The target was large ribosomal subunit protein bL12c.

Target sequence: MNKVQNIIDQLKDLTLLEAADLVKQIEETFNVSATAAAAPINMVAATAGAGSAEAVEEKTEFDLILEDVPADKKIAVLKVVRGLTGLGLKEAKDLVEAAPKPIKEGMSKADAEAGKKQLEEAGAKATLK

Starting minibinder sequence: SSYEEEQRAKLEIAKLLIEISIGVVEWLKEEYKRMSKAHAQTRLRLVLAFLQVAKKLAPDDEEIKRKVAKIEDEVLTLEIKVLLQ

Predicted complex (target, then binder):
Amino acid sequence: MNKVQNIIDQLKDLTLLEAADLVKQIEETFNVSATAAAAPINMVAATAGAGSAEAVEEKTEFDLILEDVPADKKIAVLKVVRGLTGLGLKEAKDLVEAAPKPIKEGMSKADAEAGKKQLEEAGAKATLK
Amino acid sequence: SSYEEEQRAKLEIAKLLIEISIGVVEWLKEEYKRMSKAHAQTRLRLVLAFLQVAKKLAPDDEEIKRKVAKIEDEVLTLEIKVLLQ
């Protein structure tokens, strides 16, 4: 009767190989990527003009240090770290578990403060160096 | 006209894909601990594929974009939960 529920039930019953093949067929048929949830790889273009030639007495580049991650906030912090670093989930997990650790270096003050705020809102302790 | 009919059909397909995605995500929330990491991860990739198709079919519909973003966040949460178990 409900076509949507029938489709969901069929998707539940697929073997691993059948589900993987379905993902591949969807990607090919519709020209989409099932792995596109990660941030785009744009780091090369983003770094091209980042240098500052000015002799500024104030610090102009900051390192964002992840100091502490409460166990009950690990998922939320991991999402933020993934977004800030562009890393895959496994790499972001390793970084979060290695705290205290620098997670991103050479940031502008504005970007560093925004990143610190995001980490603190997720429940982590973060500092700028 | 034919263009307007096509756009309405694309919107309806996008809504269907979102409904399917919600059902699969709700099932995974309950069952991911009882399946292998590979099975859970493959189902999450399937949901992401559906969401990408929905965005492609209705790229300018604000409600579709909002629902896709919400489900993408739920998928990320589950991807992390599967990784951490």
């Amino acid at each position: 009767m409900n076509k949507v529920q029938n489709i969901i039930d069929q998707l539940k019953d697929l073997t691993l190989l059948e589900a993987a093949d379905l993902v591949k067929q969807i990607e090919e048929t519709f020209n989409v990527s099932a792995t596109a949830a990660a941030a785009p790889i744009n780091m090369v273009a983003a770094t091209a003009g980042a240098g500052s030639a000015e002799a500024v007495e104030e610090k102009t580049e900051f390192d964002l240090i992840l100091e502490d991650v409460p166990a009950d906030k690990k998922i939320a912090v991991l999402k933020v770290v993934r977004g800030l670093t562009g890393l895959g989930l496994k790499e972001a997990k390793d970084l979060v578990e290695a705290a205290p650790k620098p997670i991103k270096e050479g940031m502008s003050k504005a970007d560093a403060e925004a990143g610190k705020k995001q980490l603190e809102e997720a429940g982590a302790k973060a500092t700028l160096k | 006209s034919s263009y307007e009919e096509e756009q309405r059909a694309k919107l309806e397909i996008a809504k269907l894909l979102i409904e399917i995605s919600i059902g699969v995500v709700e099932w995974l929330k309950e069952e991911y601990k009882r399946m292998s990491k590979a099975h859970a991860q493959t189902r999450l990739r399937l949901v992401l594929a559906f969401l990408q198709v929905a965005k492609k079919l209705a790229p300018d519909d604000e409600e579709i974009k909002r629902k896709v973003a919400k489900i993408e966040d739920e998928v990320l949460t589950l991807e992390i939960k599967v990784l951490l178990q």

All structures and binding effects described here were predicted, and none was measured.

The variant T42M/L76W scored below the starting design, which remained the parent sequence (the best design so far). In the parent, T42 on binder helix 2 lay against target L16, A19 and A20, and L76 on helix 3 against target K79, R82 and L89. The larger side chains may have crowded these sites, but the variant could not be placed reliably, and neither mutation could be singled out.

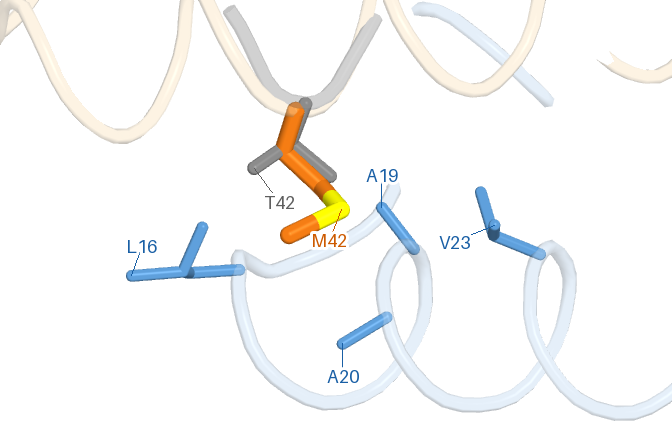
T42M with target L16, A19, A20 and V23, showing the old side chain in gray, the new one in orange and target residues in blue. Dashes in these pictures mark polar contacts in a single prediction; only those that persist from model to model count as bonds in the text.

V53F/T77Q was predicted to impair binding severely. V53 on binder helix 2 had rested on target F30 and V32, while T77 on helix 3 had hydrogen-bonded to target K79. No dependable model of the complex emerged, so crowding by the ring and loss of the hydrogen bond were only possible explanations.

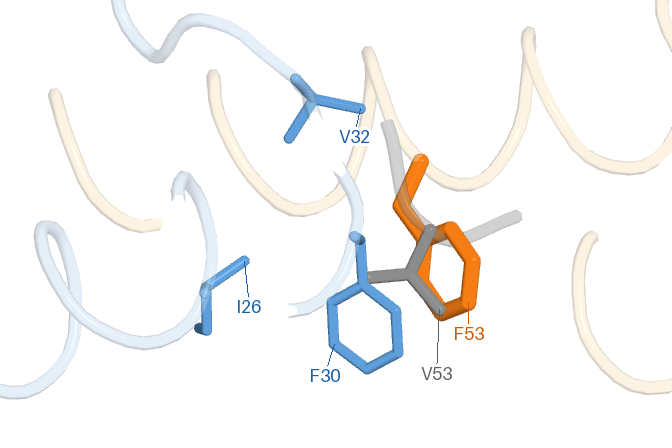
V53F with target I26, F30 and V32.

A38V/R45F, on binder helix 2, was computed to be unfavorable. The phenylalanine kept arginine's contact with target V23 and also reached A19 and A20, but binder T42 lost those alanines, and binder positions 38 and 39 no longer held target L16. These losses may have outweighed the gains, which included a hydrogen bond from binder H39 to the target K12 backbone.

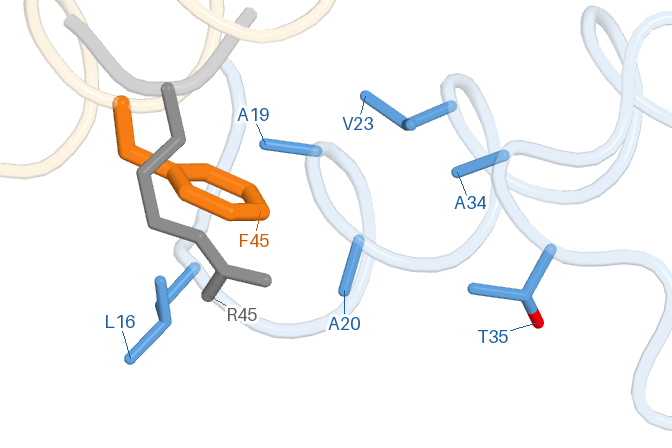
R45F with target L16, A19, A20 and V23.

Q52L/E79Y scored below the parent sequence. Q52 on binder helix 2 had contacted target V32, and E79 on helix 3 had contacted target L89. Although both partners were nonpolar, the more hydrophobic pair did not help, and the modelled complex was too uncertain to show why.

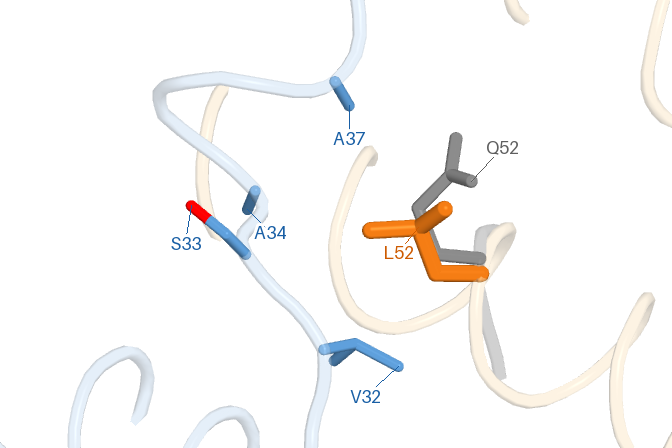
Q52L with target V32, S33, A34 and A37.

I80L, on binder helix 3, left predicted binding essentially unchanged and was not retained. Leucine kept isoleucine's contacts with target I75, L78 and L89 but not K79, while binder L84 gained target I75 and L78. This largely hydrophobic patch appeared to accept either isomer.

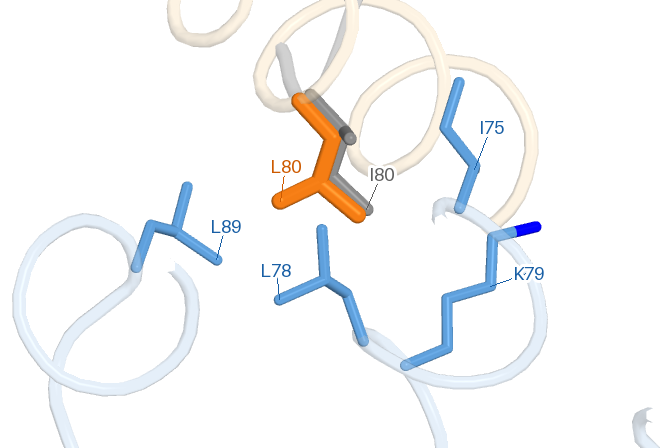
I80L with target I75, L78, K79 and L89.

R43M, on binder helix 2, was predicted to improve binding greatly. Arginine had hydrogen-bonded to the backbone of target L11, K12 and L14 and leaned on L14 and A19, whereas methionine only grazed L11 and A19. Binder L46 lost target L11, but binder I20 and V24 gained target I8 and L11, respectively, and binder H39 formed a hydrogen bond to the target L14 backbone. Removing a bulky charge from this leucine-rich surface may have let the neighboring residues settle better. The variant became the parent sequence.

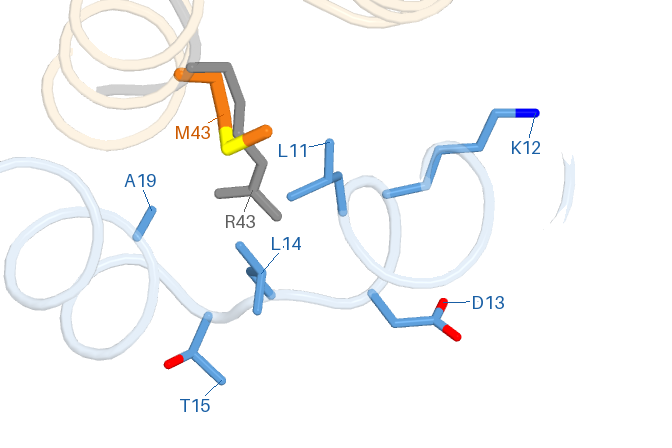
R43M with target L11, K12, L14 and A19.

Q52H/L76I scored below the new parent. Histidine stayed on target V32 and added a hydrogen bond to the S33 backbone, while isoleucine kept target K79 but exchanged R82 and L89 for A36. Binder E19 also left target V4, and the salt bridge between binder R45 and target E27 disappeared. The added hydrogen bond apparently could not offset these losses.

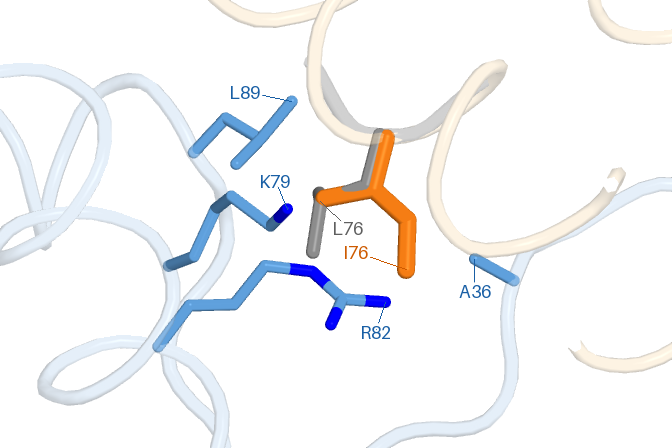
L76I with target A36, K79, R82 and L89.

T42D/L48E, on binder helix 2, was computed to be strongly unfavorable. Aspartate kept target L16 and A20 but lost A19, and glutamate kept target A34 but lost T35 and A36. The salt bridge from binder R45 to target E27 also broke. Placing carboxylates against these uncharged surfaces probably carried a desolvation cost, although their separate effects were not resolved.

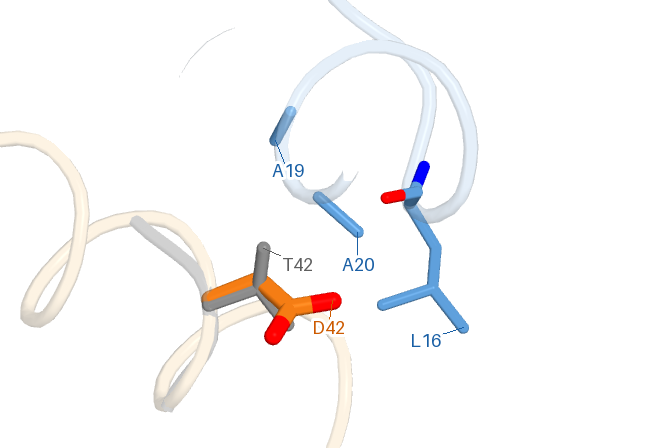
T42D with target L16, A19 and A20.

I20P/L46M scored far below the parent sequence. On binder helix 2, methionine added target L11 and L14 to the existing contacts with L22 and V23. On helix 1, position 20 shifted from target I7 and I8 to V4 and I7. Proline lacks the amide hydrogen needed for helical hydrogen bonding, so a distorted helix was a plausible cause, though L46M may have contributed.

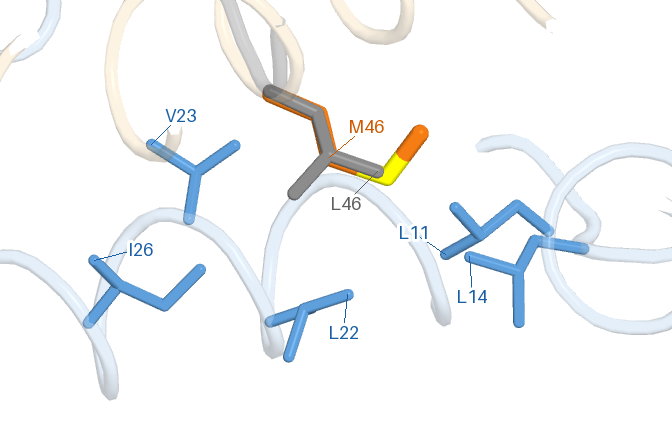
L46M with target L11, L14, L22, V23 and I26.

L76Q was predicted to impair binding. Leucine had fitted against target K79, R82 and L89, whereas glutamine made only glancing contact with K79 and R82. Binder E79 gained a salt bridge to target R82, and binder L48 lost target T35. The neutral amide seemed to give up leucine's packing without supplying a strong interaction of its own.

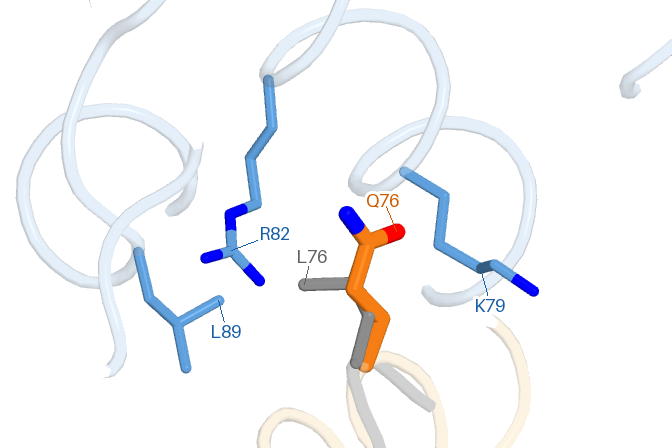
L76Q with target K79, R82 and L89.

For Q52I, the computed effect was unfavorable. Isoleucine retained target V32 and reached A34, but binder L48 lost target A34 and T35, and binder V53 lost target V32. The branched side chain may have gained its hold on this target loop at the expense of its neighbors on helix 2.

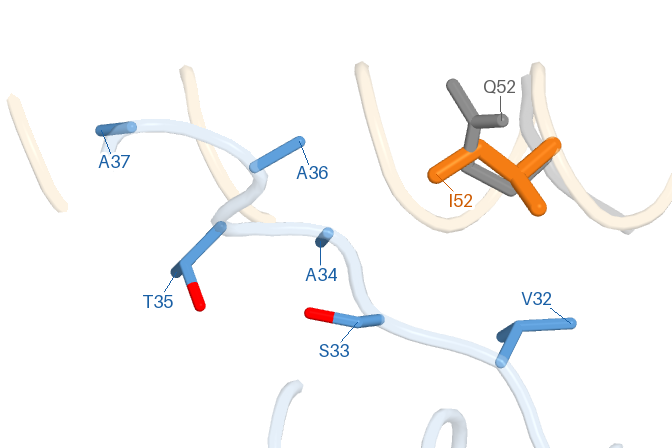
Q52I with the target loop from V32 to A37.

E79Q/I80L, on binder helix 3, scored above the parent sequence and replaced it. Glutamine preserved the contact with target L89. Leucine again sat against target I75, L78 and L89, with binder L84 gaining target I75 and L78. Because I80L alone had been neutral, removal of the charge at position 79 may have mattered, but that earlier test used a different parent, and the contacts did not explain the gain.

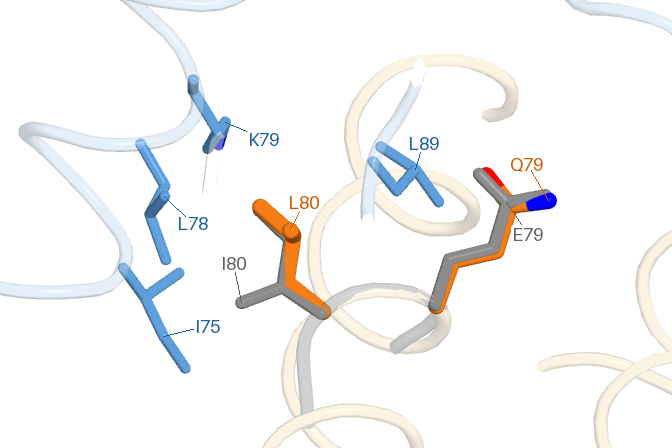
E79Q/I80L with target I75, L78, K79 and L89.

V24A, on binder helix 1, scored about level with the parent sequence and was not carried forward. Alanine scarcely reached target L11, on which valine had rested, and binder A38 lost target L16. Binder M43, however, now engaged target L11, perhaps compensating for the smaller side chain.

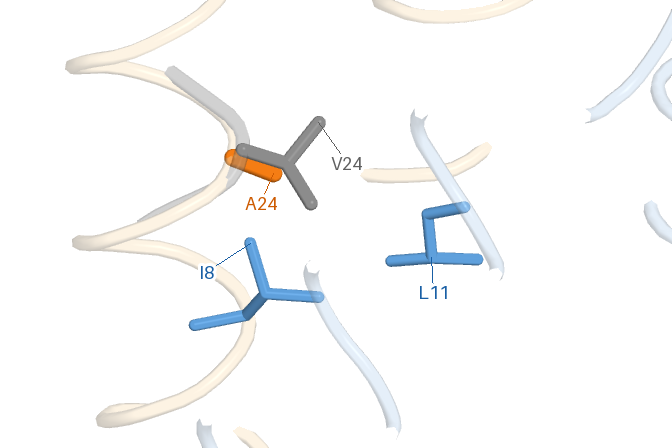
V24A with target I8 and L11.

L76E was predicted to improve binding. In this parent, leucine contacted target K79 and R82. Glutamate stayed against K79 and formed a salt bridge with R82, while binder A49 gained target A34. Since the similarly sized glutamine had been unfavorable, albeit in an earlier parent, the benefit probably came from placing a negative charge beside these basic residues. The mutation was added to the parent sequence.

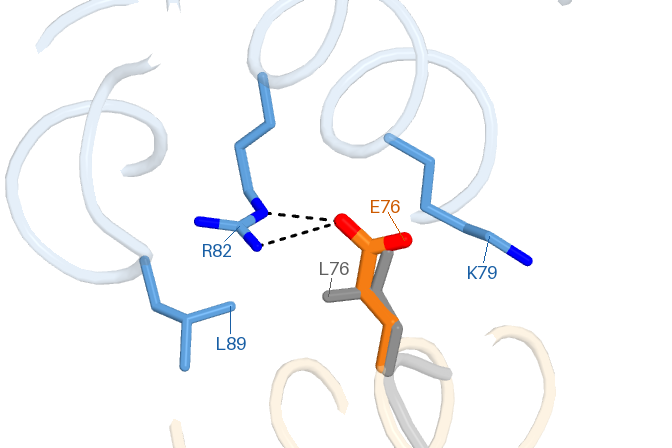
L76E with target K79, R82 and L89.

E76M/L80I was computed to be highly unfavorable. Methionine lay against target K79 and R82 but could not form the salt bridge, while isoleucine touched the same target residues as leucine. Binder Q52 also lost a hydrogen bond to the target T35 backbone, and binder L84 lost target I75. Loss of the charge pair was a likely cause, although the reversion at position 80 may have shared in the effect.

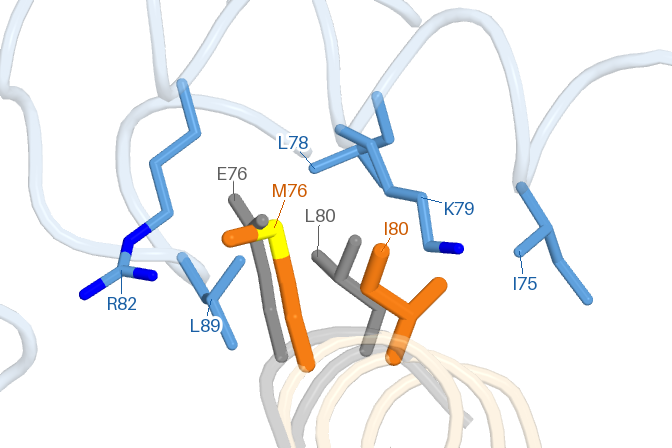
E76M/L80I with target I75, L78, K79, R82 and L89.

E19F, on binder helix 1, scored below the parent sequence. Phenylalanine kept glutamate's contact with target V4 and extended to I8, but binder I20 lost target I7. The ring may have disturbed its neighbor's fit against this target helix.

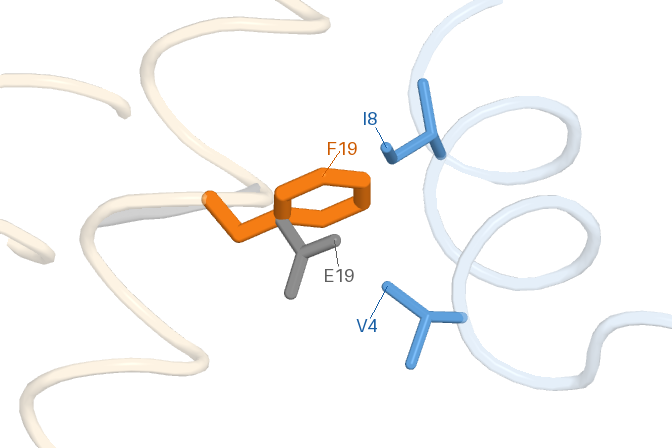
E19F with target V4 and I8.

The best design overall carried R43M/L76E/E79Q/I80L. It scored far above the starting design, and its interface was modelled with confidence.

Final sequence: SSYEEEQRAKLEIAKLLIEISIGVVEWLKEEYKRMSKAHAQTMLRLVLAFLQVAKKLAPDDEEIKRKVAKIEDEVETLQLKVLLQ

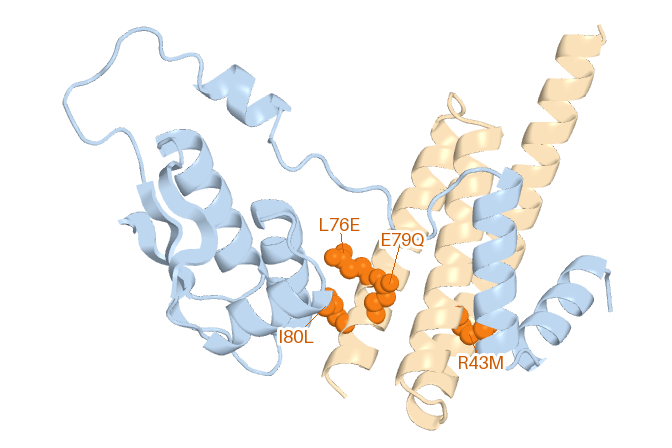
The final complex, with the target in pale blue, the binder in pale orange and side chains that differ from the start as orange spheres.

Taken together, the predictions favored a mostly nonpolar binder face against the target's N-terminal helices, carried by I20 on helix 1 and by T42, L46, A49, F50 and V53 on helix 2. Methionine was strongly preferred to arginine at binder position 43, and position 24 accepted valine or alanine. Binder L48 covered the target loop from A34 to A36, while the polar binder residues H39, Q52 and K56 hydrogen-bonded to the target backbone. On helix 3, the favored arrangement set acidic D73 and E76 and the hydrogen-bonding T77 against the basic patch of target K79 and R82. Beside them, neutral Q79 and leucines at 80, 83 and 84 covered the surface around target I75, L78, L89 and K93.

The predictions disfavored glutamine at binder position 76, isoleucine at 52 and phenylalanine at 19. Paired mutations suggested, less directly, avoiding acidic residues at 42 and 48, proline at 20, and aromatic rings at 45, 53, 76 and 79. Side chains that gained contacts while their neighbors lost them generally scored below the parent sequence.